# Editing a minibinder against a cyanobacterial DUF3124 protein

The target is a DUF3124 domain-containing protein from Cyanophyceae, possibly just one domain of it. Its site consists of β-strands and adjoining loops, with a mix of hydrophobic, polar and charged side chains.

Target sequence: MPSLRPIWLCGLLLTTSVGFLSLDGSPAIARRREAPKVVRVTDVQLQSENIAGVWYHRLTGRVRNETATPARNVQIYYEIYDPTSQRLLEAGSTQLRNRVINSEGEAEFLVIPNTGGHVKITLVEWLSGDREYRSFQQMQEFPQ

Starting binder, 70 residues: KSIRVYDHEFFEFDGQIYGRFDHYLRLDDGEELPVTITVSIDADDDVSAEEIIRRGRRARRRVARRLLSR

Backbone model:
């Protein structure tokens, strides 16, 4: 004698079990992408000005500490290149005026290079709050 | 590969004193590349001139190493 009600109940139980397994292993929760936790340079500008017939160049930018610890002794490395030829014109580095940038904090920097062009931020170095060396090879060009 | 010319100056911006060091790095093709090192001198730092020079040399070495490894 075929029993029709057990099939309906089994289908209900199977549906419930499948639902729970999908929720427990949801890739959307496990695959949430977070940005790298680094000290990062932003808002980089290189401006040129003629004062009394002499050209001066000002390279400015901002630094954000995206890490959960204080960043000490931040140092930034950059390159200036000719955007047309891609020739490297100048390299350099600067240490931030701020000895410490707290978590989620920001600071500004200024350098006076010998040349104008497009800027590439190549490396950022700092000491983590427990005096641990950290670095980020940003390798980002400005303007983008 | 060598760094040939060393020159420096100090300047003030926004109430802060900076040391700016100009060097030249000879590349493999014989060209000389300007290398500019800027060291910030915090007014609250008890930093000697010797330490400022050491910071500049260290940064210069790092820049040169990165360029020469290409």
């Amino acid at each position: 004698m075929p029993s029709l009600r057990p099939i309906w109940l089994c289908g209900l139980l199977l549906t419930t079990s499948v639902g729970f397994l999908s929720l427990d292993g949801s890739p959307a929760i496990a695959r949430r992408r977070e940005a790298p936790k680094v000290v990062r340079v932003t808002d980089v500008q290189l401006q040129s000005e003629n004062i009394a017939g002499v050209w001066y160049h000002r390279l400015t930018g901002r630094v954000r500490n995206e890490t959960a610890t204080p960043a000490r002794n931040v140092q930034i490395y950059y390159e200036i290149y000719d955007p047309t030829s891609q020739r490297l014109l100048e390299a350099g580095s600067t240490q931030l005026r701020n000895r410490v940038i707290n978590s989620e904090g920001e600071a500004e920097f200024l350098v006076i290079p010998n040349t104008g062009g497009h800027v590439k931020i190549t490396l950022v170095e700092w000491l983590s709050g427990d005096r641990e060396y950290r670095s980020f090879q940003q390798m980002q060009e400005f303007p983008q | 590969k060598s760094i040939r010319v060393y020159d420096h100056e100090f300047f003030e911006f926004d109430g802060q004193i900076y040391g700016r060091f100009d060097h030249y790095l000879r590349l493999d093709d014989g060209e000389e590349l300007p290398v500019t090192i800027t060291v910030s001198i915090d007014a609250d730092d008890d930093v000697s001139a010797e330490e400022i020079i050491r910071r500049g040399r260290r940064a210069r070495r790092r820049v040169a190493r990165r360029l020469l490894s290409r």

The binder begins with its third strand paired against the target's Ala91 to Gln95 stretch, flanked by contacts from its other strands and its helix. All binding labels here come from scoring interfaces in predicted structures, so neither structures nor outcomes are measured. Each candidate is built on the incumbent, the best design so far. Edited residues are always the binder's.

## Candidate 1

The edits are Leu33 to Ile, Arg55 to Pro and Leu67 to Met. Third-strand Leu33 rests against target Leu88, Leu89 and Glu90. In the helix, Arg55 grazes target Gln95, while Leu67 grazes Glu79, Leu88 and Ala91.

The predicted binding call is a large loss, and the starting design stays. No reliable pose emerges. A helix-breaking proline is the obvious suspect, though it is not tested alone.

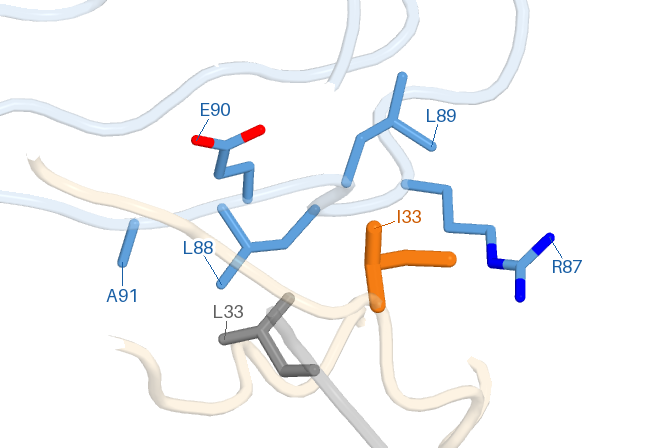
Leu33 to Ile, overlaid on the earlier pose near target Arg87 through Ala91, with the old side chain gray, the new one orange and target residues blue. The close-ups each come from a single predicted structure, whose polar contacts are dashed; only those that persist from model to model count as bonds in the text.

## Candidate 2

Asp22 to Phe comes with Val35 to Ile and Ser40 to Lys. Second-strand Asp22 hydrogen-bonds to target Asn114. On the third strand, Val35 brushes target Ala91 and Ser40 contacts Arg97.

The set seems to help predicted binding greatly and becomes the incumbent. Phe22 and Ile35 make only glancing contacts, and Lys40 sits near the like charge of target Arg99. Binder Pro34 now meets target Leu89 and Glu90, and Ile37 meets Ser93, although Asp45 loses its salt bridge to target Arg99. Closer strand packing may contribute, but the edited residues' own contacts do not explain the gain.

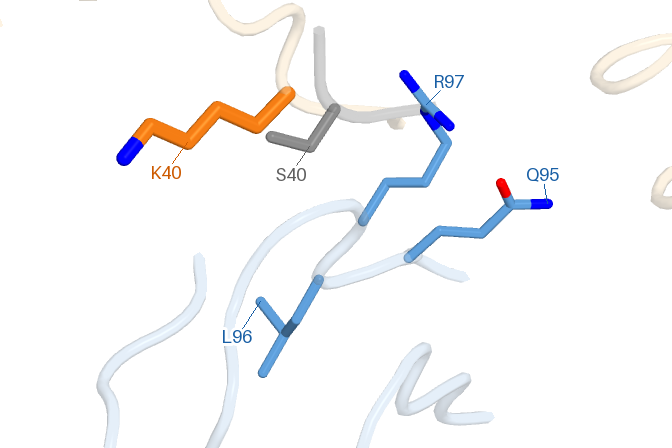
Ser40 to Lys beside target Gln95, Leu96 and Arg97.

## Candidate 3

Next are Ile37 to Leu and Lys40 to Ile, both on the third strand. Ile37 lies against target Ser93, and Lys40 is near Arg99.

With this pair, predicted binding gets much worse, so the incumbent holds. Ile40 contacts target Leu96 and Arg97 and hydrogen-bonds through backbone to Gln95, but Leu37 scarcely reaches Ser93, and binder Pro34 and Thr38 lose packing. Local gains may come at the expense of the strand's overall fit.

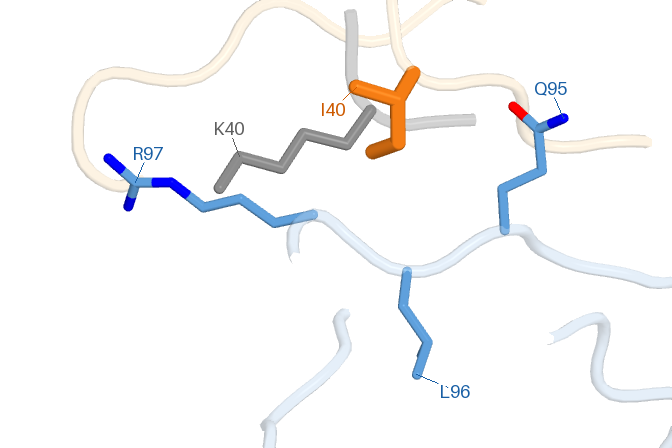
Lys40 to Ile beside target Gln95, Leu96 and Arg97.

## Candidate 4

This candidate combines Phe11 to Trp with Phe22 to Asn. First-strand Phe11 leans on target Ile112, while Phe22 only skims Asn114.

Taken together, the edits appear to strongly disfavor modelled binding and are dropped. The complex cannot be placed with confidence. Tryptophan may be too bulky here, or the binder's sheet may miss Phe22.

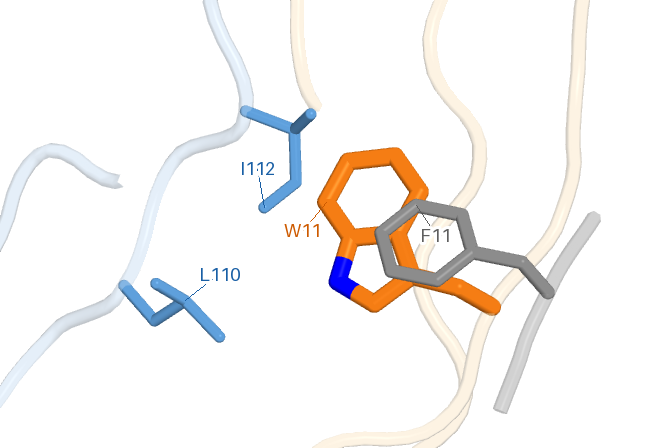
Phe11 to Trp near target Leu110 and Ile112.

## Candidate 5

Pro34 to Ile and Val39 to Asn both alter the third strand. Pro34 nestles against target Leu89 and Glu90 and makes a backbone hydrogen bond with Ala91. Val39 contacts target Gln95.

The computed call is a loss, leaving the incumbent in place. Ile34 keeps the backbone bond without the packing, and Asn39 only brushes target Gln75 and Gln95. Some like-charge approaches disappear, but that apparently does not make up for the looser fit.

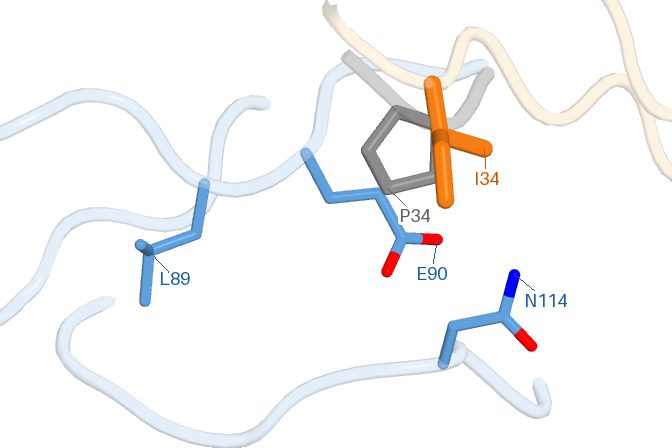
Pro34 to Ile near target Leu89, Glu90 and Asn114.

## Candidate 6

The second strand takes Tyr18 to Asp and Arg20 to Tyr. Tyr18 covers target Leu110, and Arg20 lies along Ile112, hydrogen-bonding to its backbone.

The pair seems to hurt predicted binding and is not kept. The pose shifts: Asp18 forms a salt bridge with target Arg97, and Tyr20 contacts Ile112 without the hydrogen bond. Binder Phe11 also leaves Ile112. The new ion pair is probably poor compensation for lost hydrophobic cover and backbone recognition.

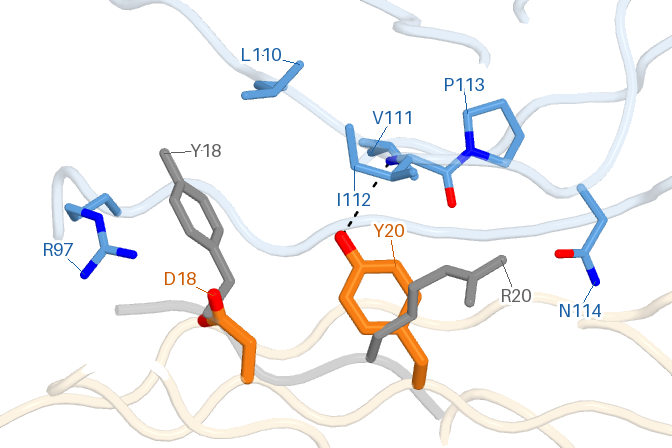
Arg20 to Tyr and Tyr18 to Asp, with target Arg97 and Leu110 through Asn114.

## Candidate 7

Here we have Glu9 to Arg and Leu33 to Asp. First-strand Glu9 has no persistent target contact, while Leu33 rests on target Leu88, Leu89 and Glu90.

When it comes to these edits, modelled binding gets much better, giving a new incumbent. Arg9 also lacks a steady partner, but Asp33 lies against target Arg87. The pose shifts, taking binder Phe13 and Tyr18 off target Leu110 and onto Ile112, with Tyr18 reaching Val111 too. An acid beside arginine plausibly favors this arrangement, although no salt bridge is evident and Arg9 may contribute.

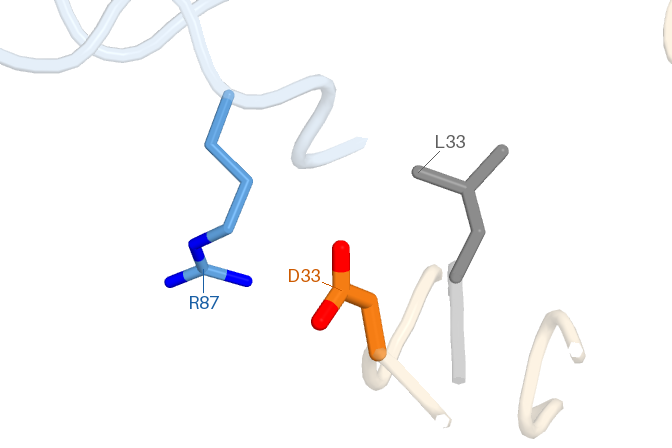
Leu33 to Asp beside target Arg87, with the old binder overlaid on the new pose.

## Candidate 8

The edits are Tyr18 to Pro, Arg20 to Asn and Arg66 to Lys. Tyr18 covers target Val111 and Ile112. Arg20 hydrogen-bonds to the backbone of target Ile112 and Pro113 and contacts Asn114. From the helix, Arg66 lies across target Tyr77 and Leu123.

As a set, they appear strongly unfavorable for predicted binding, and the incumbent stays. No dependable pose results. Proline may disrupt the second strand, and asparagine probably lacks arginine's reach.

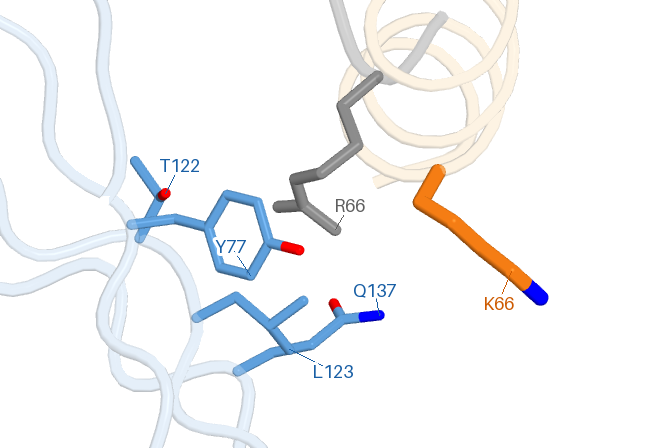
Arg66 to Lys, overlaid on the earlier pose near target Tyr77, Thr122, Leu123 and Gln137.

## Candidate 9

Ile35 to Lys is paired with Arg70 to Gln. Ile35 sits against target Leu88, and the C-terminal Arg70 forms a salt bridge with Glu79.

The predicted call is a large loss, so neither is retained. The pose becomes uncertain. One edit puts charge into a hydrophobic contact and the other removes an ion pair, so either could be responsible.

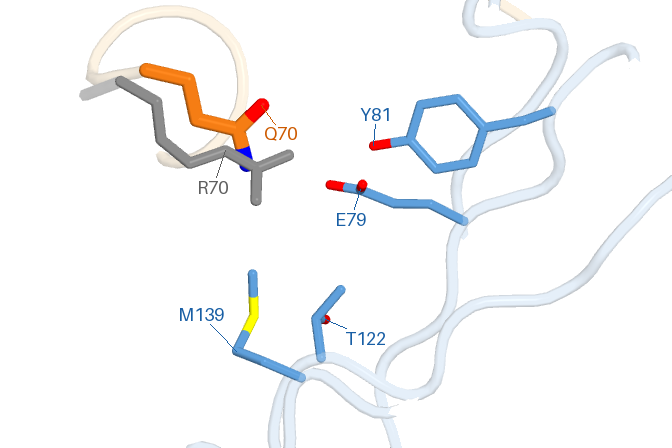
Arg70 to Gln, overlaid on the earlier pose near target Glu79 and Tyr81.

## Candidate 10

The sole edit is Asp42 to Phe, in the loop after the third strand. Asp42 lightly touches target Gln95.

This seems to hurt computed binding badly, and the incumbent remains. In a different pose, Phe42 makes backbone hydrogen bonds with target Ser93 and Gln95 and contacts Thr94, Val111 and Ile112. The ring may draw the binder toward that hydrophobic patch at a cost to the wider interface.

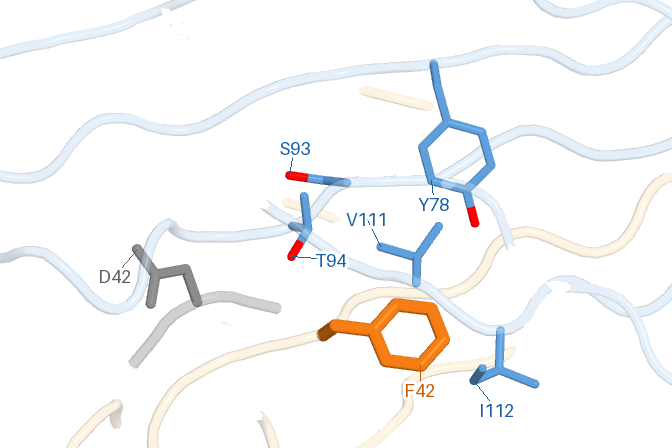
Asp42 to Phe near target Ser93, Thr94, Val111 and Ile112, with the old binder overlaid on the new pose.

## Candidate 11

This candidate brings Phe13 to Asp, Pro34 to Met and Arg62 to Phe. First-strand Phe13 covers target Ile112, Pro34 skims Arg87 through Leu89, and helical Arg62 grazes Tyr77.

With these, predicted binding gets far worse, and all are discarded. No convincing complex forms. A carboxylate facing Ile112 is a likely liability, though the others could share the blame.

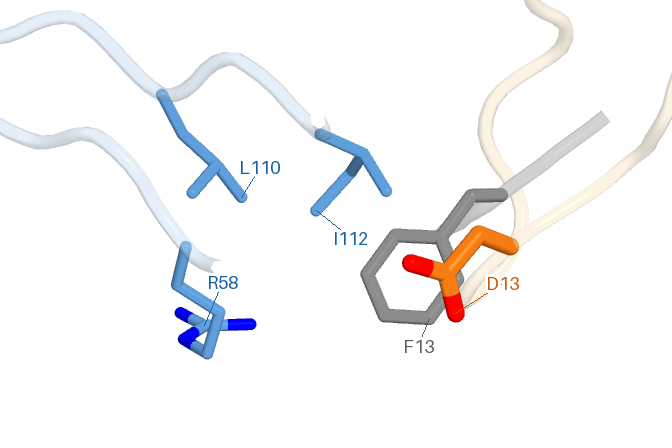
Phe13 to Asp, overlaid on the earlier pose near target Arg58, Leu110 and Ile112.

## Candidate 12

Next come Pro34 to Asp, Asp42 to Glu and Leu67 to Glu. Pro34 and Asp42 have only light contacts, around target Arg87 and Gln95 respectively, while Leu67 rests on Ala91.

Together they appear to disfavor modelled binding heavily, and the incumbent holds. There is no trustworthy pose to inspect, but burying glutamate against target Ala91 would plausibly be costly.

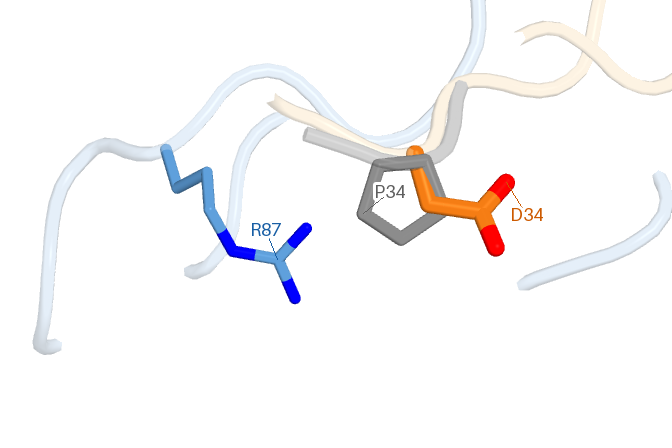
Pro34 to Asp, overlaid on the earlier pose near target Arg87.

## Candidate 13

Leu67 to Tyr is tried alone, changing the helix residue that meets target Ala91.

The computed call is a large loss, and leucine stays. The binder no longer settles into a reliable pose. This edit suffices for the damage, suggesting that a large, polar-tipped ring fits poorly beside the paired strands.

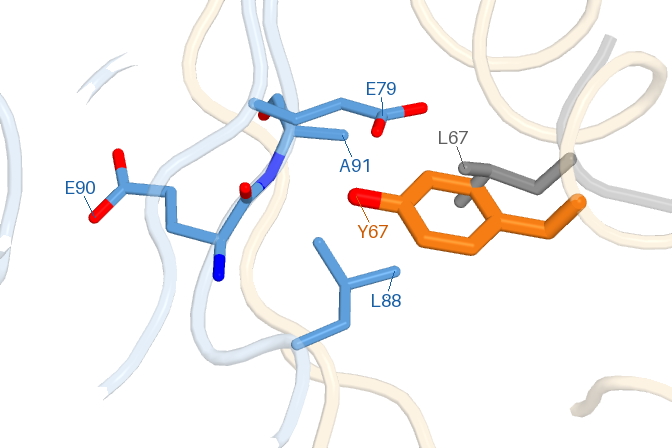
Leu67 to Tyr, overlaid on the earlier pose near target Glu79, Leu88, Glu90 and Ala91.

## Candidate 14

Ile17 to Tyr changes a second-strand residue with no lasting target contact.

The edit seems to help predicted binding, and this becomes the incumbent. Tyr17 has no lasting contact either, so any benefit is presumably indirect, perhaps through the sheet that presents neighboring Tyr18.

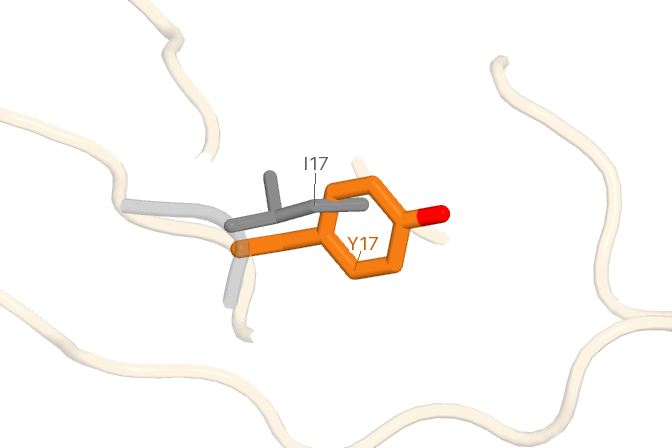
Ile17 to Tyr, with no target residue close enough to draw.

## Candidate 15

Ser48 to Thr affects the loop before the helix, where serine makes no steady target contact.

Here predicted binding stays about where it was, and the incumbent is unchanged. Thr48 likewise finds no partner, consistent with a conservative change outside the interface.

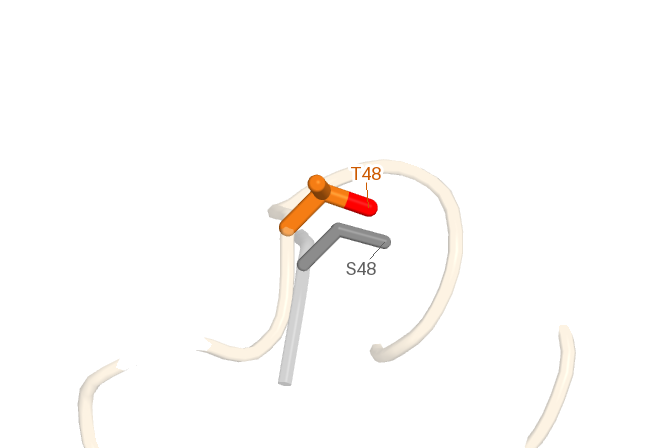
Ser48 to Thr, with no target residue near enough to show.

## Candidate 16

Ser48 to Thr returns with Ala49 to Ile and Ala59 to Ser, both in the helix. Only Ala59 touches the target, lightly, at Ser93.

The combination appears to strongly disfavor computed binding and is dropped. No confident placement remains. Since Thr48 alone is about neutral, the alanine replacements are the likelier cause, perhaps by disturbing helix packing.

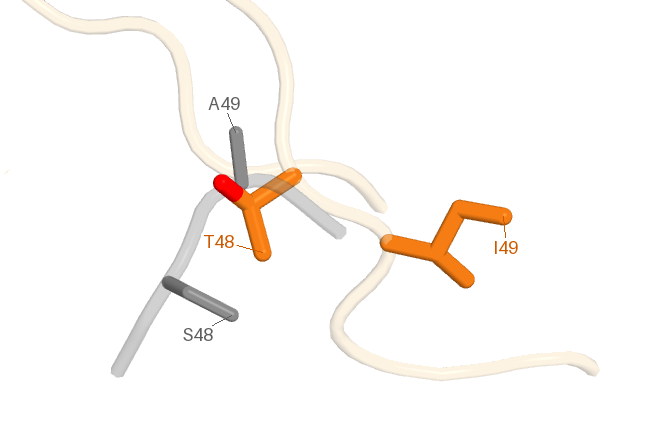
Ala49 to Ile and Ser48 to Thr, overlaid on the earlier pose, with no target residue within drawing range.

## The best design

Candidate 14 is the best overall, with a confidently modelled interface and far better predicted binding than the start. It carries Glu9 to Arg, Ile17 to Tyr, Asp22 to Phe, Leu33 to Asp, Val35 to Ile and Ser40 to Lys.

Final sequence: KSIRVYDHRFFEFDGQYYGRFFHYLRLDDGEEDPITITVKIDADDDVSAEEIIRRGRRARRRVARRLLSR

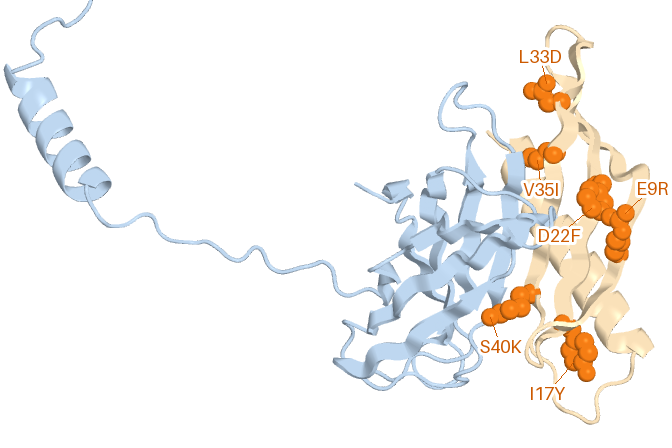
The final complex, with the target pale blue, the binder pale orange and side chains differing from the start as orange spheres.

## What this target wants

The predictions favor a binder strand paired with the target's exposed backbone. Binder Thr36, Thr38 and Lys40 hydrogen-bond along target Leu89, Ala91 and Ser93, a register two residues away from the starting one. Before them, Asp33 and Pro34 meet target Arg87, and aliphatic Ile35 meets Leu88.

On one flank, the models favor aromatics at binder 13 and 18 over target Ile112, with Arg20 reaching the nearby backbone. On the other, helical Val63 and Leu67 supply compact hydrophobic contacts to target Ala91, and Arg66 spans Tyr77 and Leu123. Complementary charges line the rim: binder Asp14 pairs with target Arg97, Asp42 and Asp44 with Arg99, Arg62 with Glu125, and Arg70 with Glu79.

The clearest things to avoid, each predicted to harm binding on its own, are phenylalanine at binder 42 and tyrosine at 67. Combined edits also argue, less directly, against new prolines within the helix or strands, and against charges at the hydrophobic contacts made by positions 13, 18, 35 and 67.